# A nanobody against the helical face of a KTSC domain-containing protein

The surface this nanobody covers is mostly helical, a stretch of methionines and polar side chains with loop residues at its edge. It belongs to a KTSC domain-containing protein from Ruminococcus sp. AM42-11. All structures and outcomes here are computed, and none has been confirmed by experiment.

Target sequence: MKKVYIKFLFITKKVECYKINKRIKDVFNSAVYDQNRRISMAMMEGKKHTTFIFANDEYYFNPWNTYKKQYRQILFDMGMKYYKRYKIDGDKISWD

Starting nanobody: QVQLQESGGGLVQAGGSLRLSCAASAANFSNYVMGWYRQAPGKERAAAAAAADSPYTKAADSVKGRFTISRDNAKNTVYLQMNSLKPEDTAVYYCAAVDISIAFTLYWGQGTQVTVSS

Co-folded model of the target and the binder:
């Protein structure tokens, strides 16, 4: 009984960790699309920079993005790695 | 890779109108930001208008209110409606595209000449 109960709790915790990791991945992919859309529009406008949304608090406070707020630090770290080819200074992302 | 073909350029009197078209050969046209640049004689190529895959559009301040960009994703086509044309609008107009998935490279069309006479 006790060993079976402990094994069940361990399996349940693994399932919850998987769900959290999948949500973070889905949220990050959505944020990457949003960031790339901003970069693409700015490039088409002839600009050399735009907002780096992973460092922008107003992006996380948007009612449509409320669950992104709890993943702010991990999303920021992932965004900094993903956009290494760009120049990032605070909430500003730039290209030549 | 996307290929872009402009059409609709020509000679027009000041105050007149023209509609430019750009046909794109792309597997996923909605994944592109489309736009128009222009290059007047002796000047650098400059942005004129941009349109994302949604109703997000932007026009340069110099043509705001006179030029309207639109797109038809079903036809893989972007349009530039140019009204109240002035001699200073004389330029080669280029269709441009950026693939949102990459967000790094502009693709260019061959250009179409627009000449506005007084």

Numbering runs sequentially along each chain and follows no antibody scheme. At the start, the binder's Val33, Ala50 and Ala96, with framework Tyr37, gather around target Met44. CDR2 lies against target Arg37, Met41 and Glu45, while CDR3 reaches target Tyr33, Asn36 and Ile39 and extends to Arg85 and Tyr86. Each candidate is made from the working design, the best so far, and compared with it.

## CDR3 along the target helix

The first candidate is A96G/F104L. Binder Ala96 rests on target Met44, and binder Phe104 on target Arg85. The prediction is a worse binder. Gly96 only grazes Met44, and Leu104 brushes target Met43, Arg85 and Tyr86. Both substitutions trim away packing surface, which may explain the loss, though their shares cannot be separated.

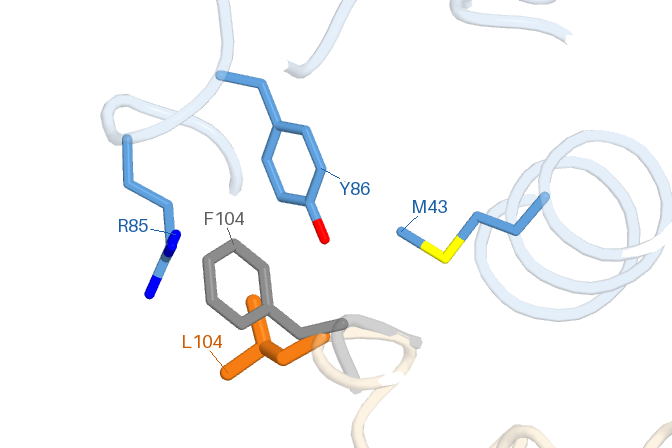
F104L beside target Met43, Arg85 and Tyr86, with the old side chain gray, the new one orange and target residues blue. Each close-up shows one of several predicted models, with close polar atoms joined by dashes; the description keeps to bonds found in a majority of the models.

I102S replaces a binder isoleucine that just reaches target Tyr86. Relative to the working design, predicted binding is essentially unchanged. The serine skims target Asn36 and Tyr86, and binder Ser101 gains a backbone hydrogen bond to Asn36. The isoleucine's bulk apparently contributes little, and the starting design stays.

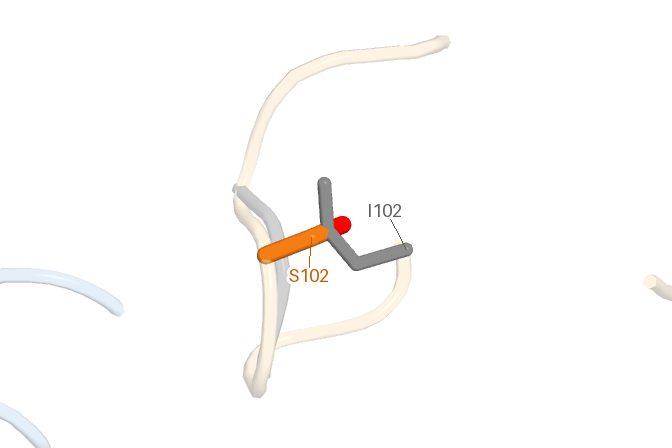
I102S, with no target residue near enough to be drawn.

In V98I/A103F, binder Val98 starts against target Ser40, while binder Ala103 contacts target Asn36 and Ile39 and hydrogen-bonds to Tyr86 through the backbone. Carrying both, the nanobody is probably a weaker binder. Ile98 extends to target Met43 and Met44, but Phe103 finds no stable contact. Binder Phe104 shifts from target Arg85 onto the helix, and binder Ile100 loses its backbone bond to Asn36. The loop may be rearranging around a ring it cannot accommodate.

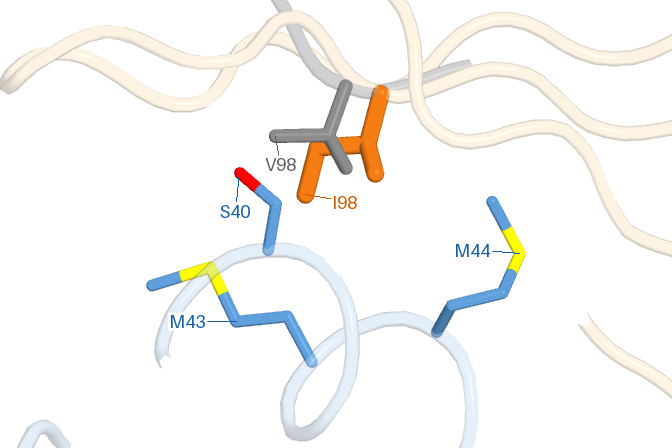
V98I with target Ser40, Met43 and Met44.

I100V shortens a binder side chain that lies across target Tyr33, Asn36 and Arg37, at a residue that also makes a backbone hydrogen bond to Asn36. The result is a worse predicted binder. The complex is too uncertain for new contacts to be read. Only one methylene is gone, which suggests that isoleucine's full reach helps seat the loop.

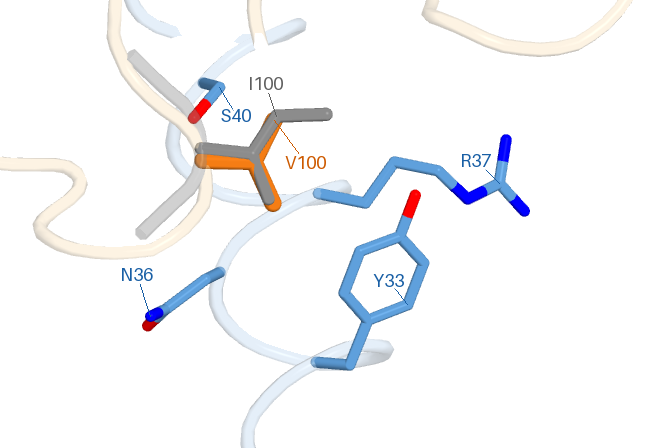
I100V with target Tyr33, Asn36, Arg37 and Ser40.

V98I/F104G alters the binder valine on target Ser40 and the phenylalanine on target Arg85. Predicted binding improves, and this becomes the working design. Ile98 spans target Ser40, Met43 and Met44, while Gly104 only brushes Met43. Binder Asn31 gains a hydrogen bond to target Tyr33, and binder Ser101 a backbone bond to Asn36, although binder Ala103 lets go of target Ile39 and Tyr86. Isoleucine suits the nonpolar methionines and glycine may let the loop settle, but neither can take sole credit.

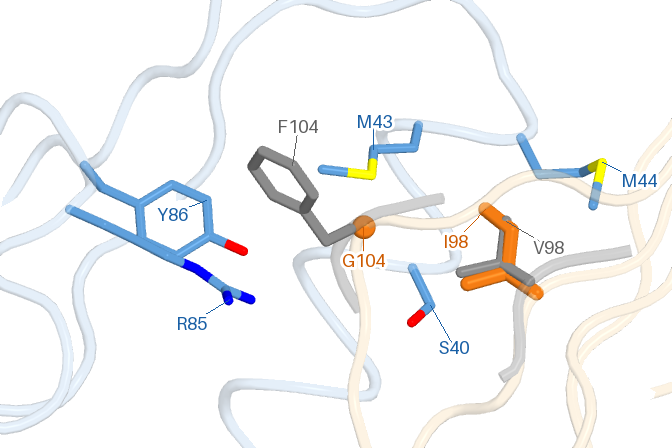
V98I/F104G with target Ser40, Met43, Met44, Arg85 and Tyr86.

Next comes S101R/L106I. Binder Ser101 makes that backbone bond to target Asn36, and binder Leu106 lies against target Met44. With this pair the nanobody is probably a stronger binder, and both substitutions are carried forward. Arg101 keeps the same bond, Ile106 has no persistent target contact, and binder Lys58 leaves target Met41. The contacts do not explain the gain.

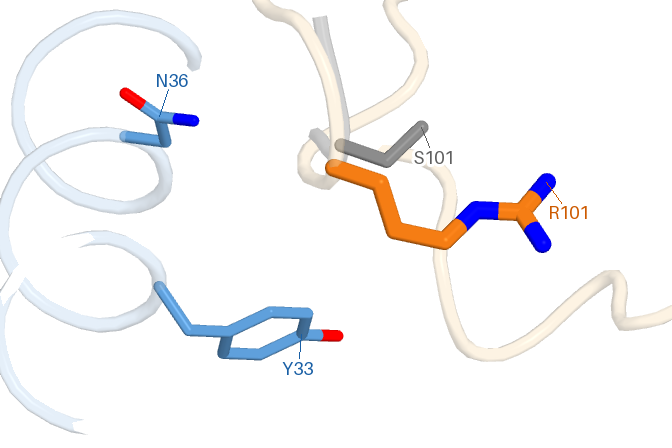
S101R with target Tyr33 and Asn36.

D99Y puts an aromatic ring in place of a binder aspartate that only grazes target Ser40. The model gives a worse binder. Tyrosine touches Ser40 just as lightly, so the ring earns no new packing. The aspartate might support the loop's shape, though the contacts offer no evidence for that.

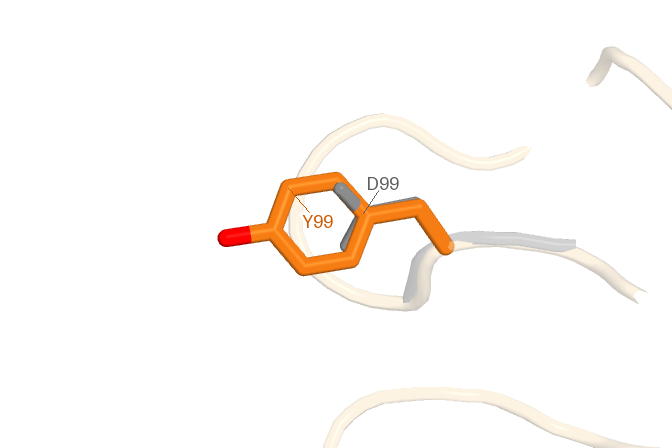
D99Y, with no target residue within drawing distance.

I98R exchanges the binder isoleucine covering target Ser40, Met43 and Met44 for a long, charged side chain. Predicted binding deteriorates sharply, and no reliable arrangement of the complex emerges. The likely difficulty is burying a guanidinium group against methionines, which cannot compensate for the water it gives up.

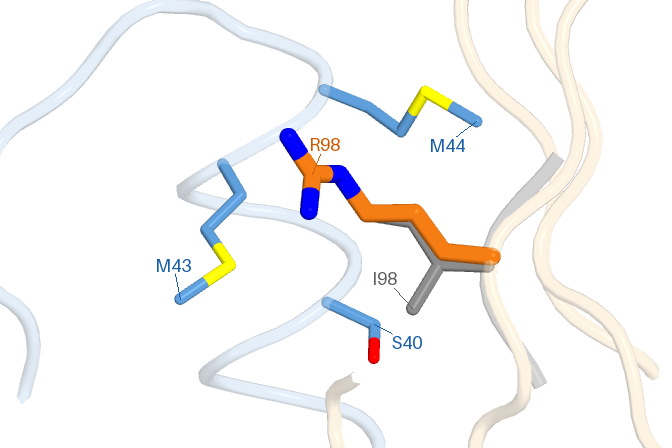
I98R with target Ser40, Met43 and Met44.

## CDR2 and the CDR3 tip

T57L changes a binder CDR2 threonine in glancing contact with target Met41. The nanobody probably binds no differently, and the working design stands. Leucine makes no consistent target contact, and neighboring Lys58 comes off target Glu45. Added hydrophobic surface seems to be of little use where it fails to meet the target.

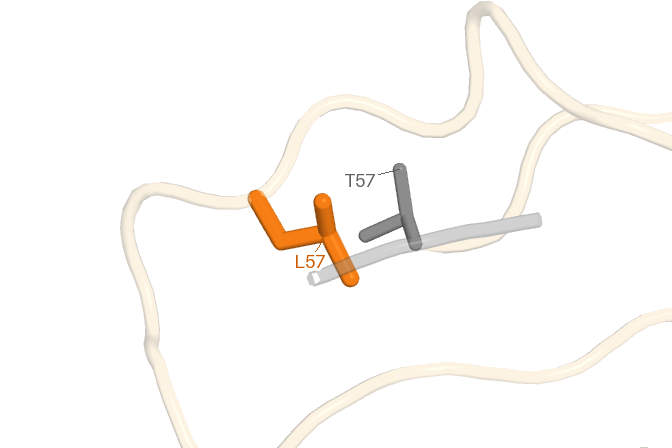
T57L, with the old binder laid onto the new pose and no target residue close enough to draw.

R101Y replaces the binder arginine whose recorded hold on the target is its backbone bond to Asn36. This is a far worse binder by prediction. Tyr101 merely brushes target Tyr33 and Asn36, and the bond is gone. Binder Asn31 also loses target Tyr33, and binder Ile100 loses target Arg37, while a new salt bridge from binder Lys58 to target Glu45 does not compensate. Serine and arginine both allow the backbone bond, so the ring plausibly displaces the loop.

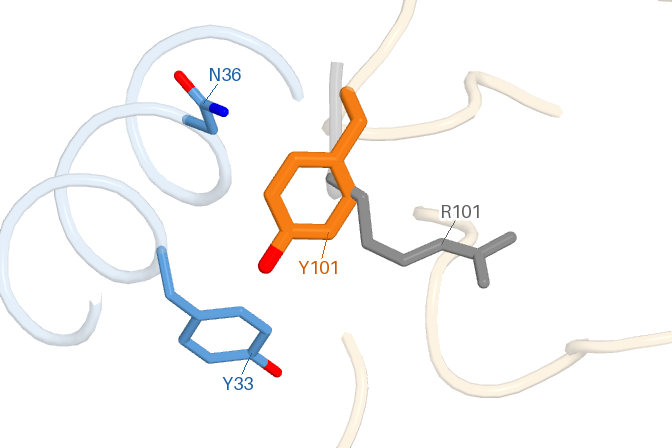
R101Y with target Tyr33 and Asn36.

I102G/G104S changes two lightly engaged binder residues, Ile102 near target Asn36 and Arg85, and Gly104 near target Met43 and Tyr86. Modelled binding falls. Gly102 loses steady contact and Ser104 just reaches Arg85, though binder Asp53 gains a hydrogen bond to target Tyr33. Moving the glycine two places could change how the loop bends, but either substitution might be responsible.

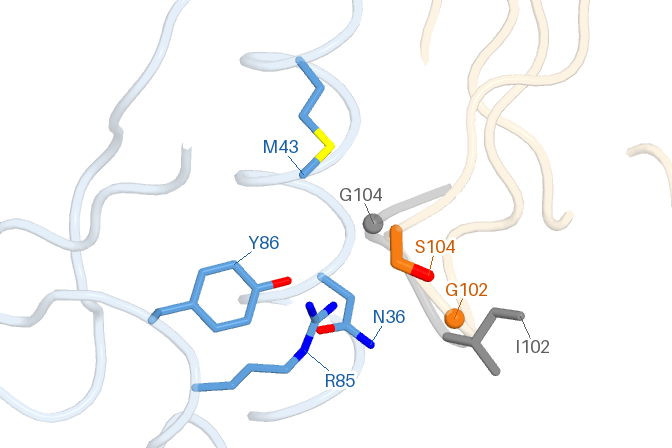
I102G/G104S with target Asn36, Met43, Arg85 and Tyr86.

P55D/I98V pairs a change at binder Pro55, which has no steady target contact, with shortening of Ile98, which covers target Ser40, Met43 and Met44. The nanobody is expected to bind more weakly. Asp55 likewise stays clear of the target, and Val98 keeps Ser40 and Met44 but loses Met43. That fits a preference for isoleucine, although losing the proline's constraint on CDR2 could also matter.

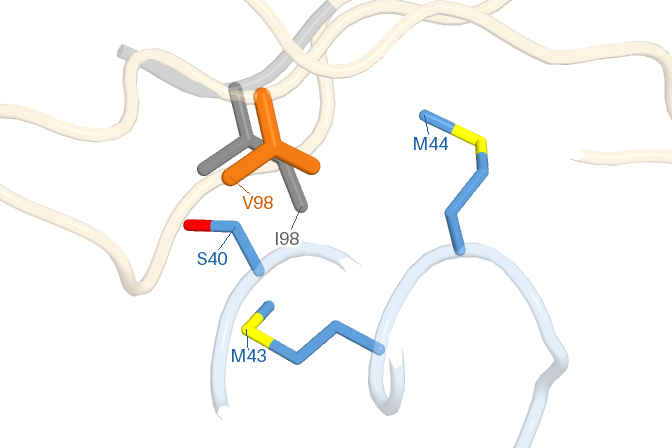
I98V with target Ser40, Met43 and Met44.

A103P acts on a binder alanine that now rests only against target Asn36. The prediction is a better binder, and the proline joins the working design. It keeps Asn36 and adds target Ile39. As the sole substitution it earns the credit, probably because its compact nonpolar ring meets Ile39 while restricting the backbone to a suitable bend.

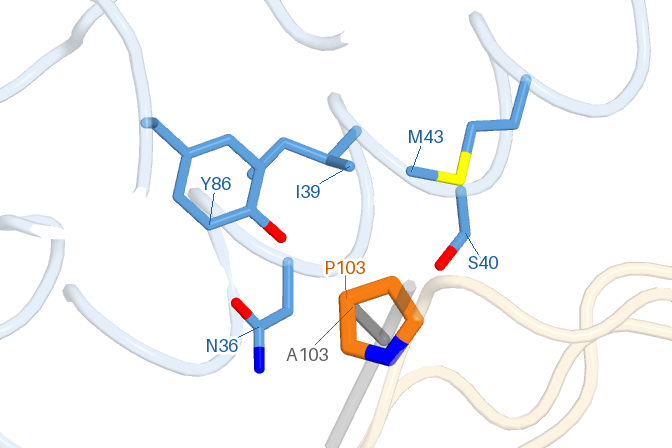
A103P with target Asn36, Ile39, Ser40, Met43 and Tyr86.

## CDR1 and the residues around the methionines

S30W enlarges a binder CDR1 serine at the fringe of target Tyr33. Predicted binding stays about the same, and the substitution is not kept. Tryptophan could in principle stack with a tyrosine, but here it makes the same marginal contact, suggesting that its ring lies mostly outside the interface.

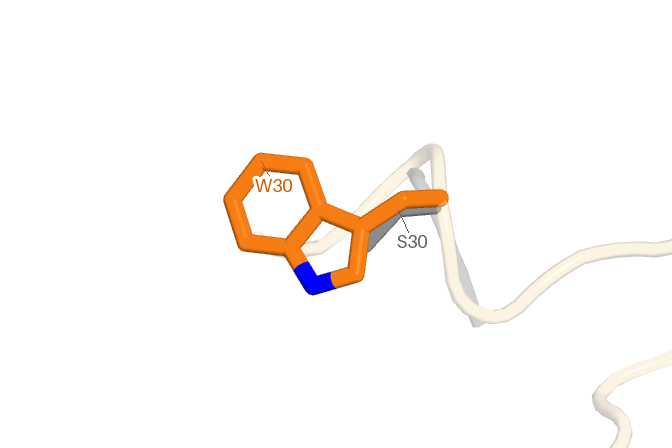
S30W, with no target residue sufficiently close to be shown.

A96M/P103K changes binder Ala96, against target Met44, and binder Pro103, against target Asn36 and Ile39. Carrying these, the nanobody is probably a much weaker binder. The model cannot place it with confidence, so any explanation is tentative. Methionine may crowd Met44, while lysine removes the backbone constraint and brings charge toward Ile39.

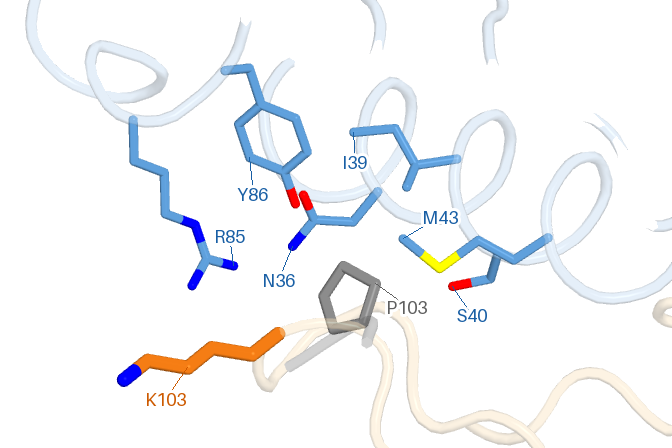
P103K, with the variant laid onto the earlier design's pose, beside target Asn36, Ile39, Ser40, Met43, Arg85 and Tyr86.

In A51P/P103V, binder Ala51 starts in faint contact with target Met41, and binder Pro103 again lies on target Asn36 and Ile39. The computed outcome is a far worse binder. Pro51 contacts target Met41, Met44 and Glu45, and Val103 adds target Met43 and a backbone bond to Arg85. However, binder Ala50 loses both Met41 and Met44, and binder Lys58 loses Glu45. Proline may distort the CDR2 strand, or valine may unsettle CDR3. New contacts at the substituted residues can evidently come at their neighbors' expense.

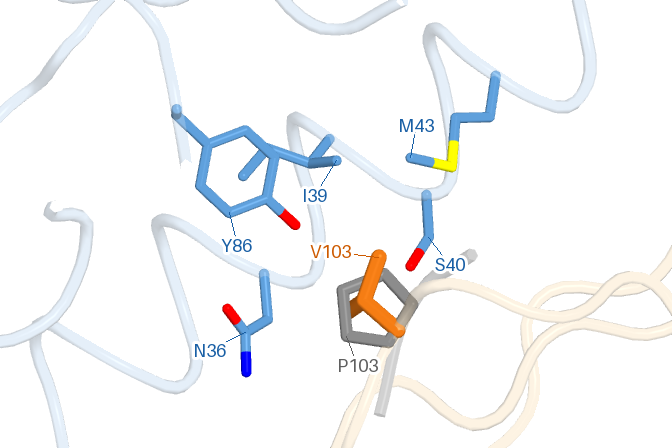
P103V with target Asn36, Ile39, Ser40, Met43 and Tyr86.

## The complex as a whole

The best design carries V98I/S101R/A103P/F104G/L106I, all in CDR3. It is predicted to bind far better than the starting nanobody, and its interface is modelled with confidence.

Final nanobody: QVQLQESGGGLVQAGGSLRLSCAASAANFSNYVMGWYRQAPGKERAAAAAAADSPYTKAADSVKGRFTISRDNAKNTVYLQMNSLKPEDTAVYYCAAIDIRIPGTIYWGQGTQVTVSS

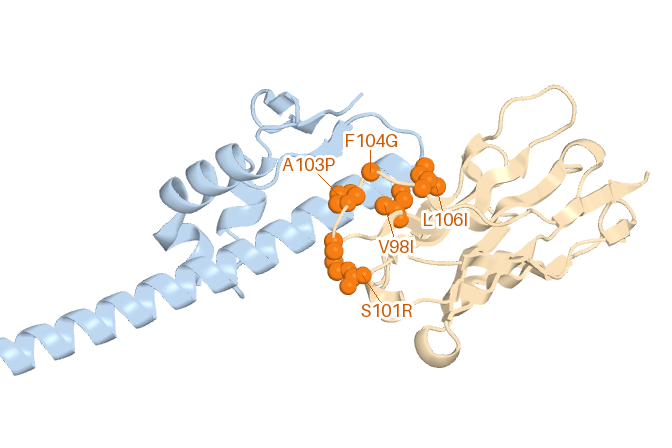
The whole final complex, with the target pale blue, the binder pale orange and side chains that differ from the start as orange spheres.

The predictions favor close nonpolar packing along the target helix. Target Met41 and Met44 are covered by small binder residues, Val33 and Ala50, with Ala96 and framework Tyr37 also against Met44. Binder Tyr56 rests on target Arg37, Ala47 and Lys58 lie against target Glu45, and Asn31 hydrogen-bonds to target Tyr33.

In CDR3, they favor isoleucine at 98 for target Ser40, Met43 and Met44, isoleucine at 100 for target Tyr33, Asn36 and Arg37, and proline at 103 for target Asn36 and Ile39. Backbone bonding to Asn36 appears worth preserving. Arg101, Gly104 and Ile106 belong to the favored loop, but each arrived with another substitution, so its individual value is uncertain.

The predictions argue against arginine at binder position 98, shortening Ile100, and tyrosine at 99 or 101. With less certainty, since these were tested only in pairs, they also disfavor replacing Ala96, putting proline at 51, or placing a large or charged residue at 103. Extra bulk at the peripheral positions 30 and 57 brings no predicted benefit.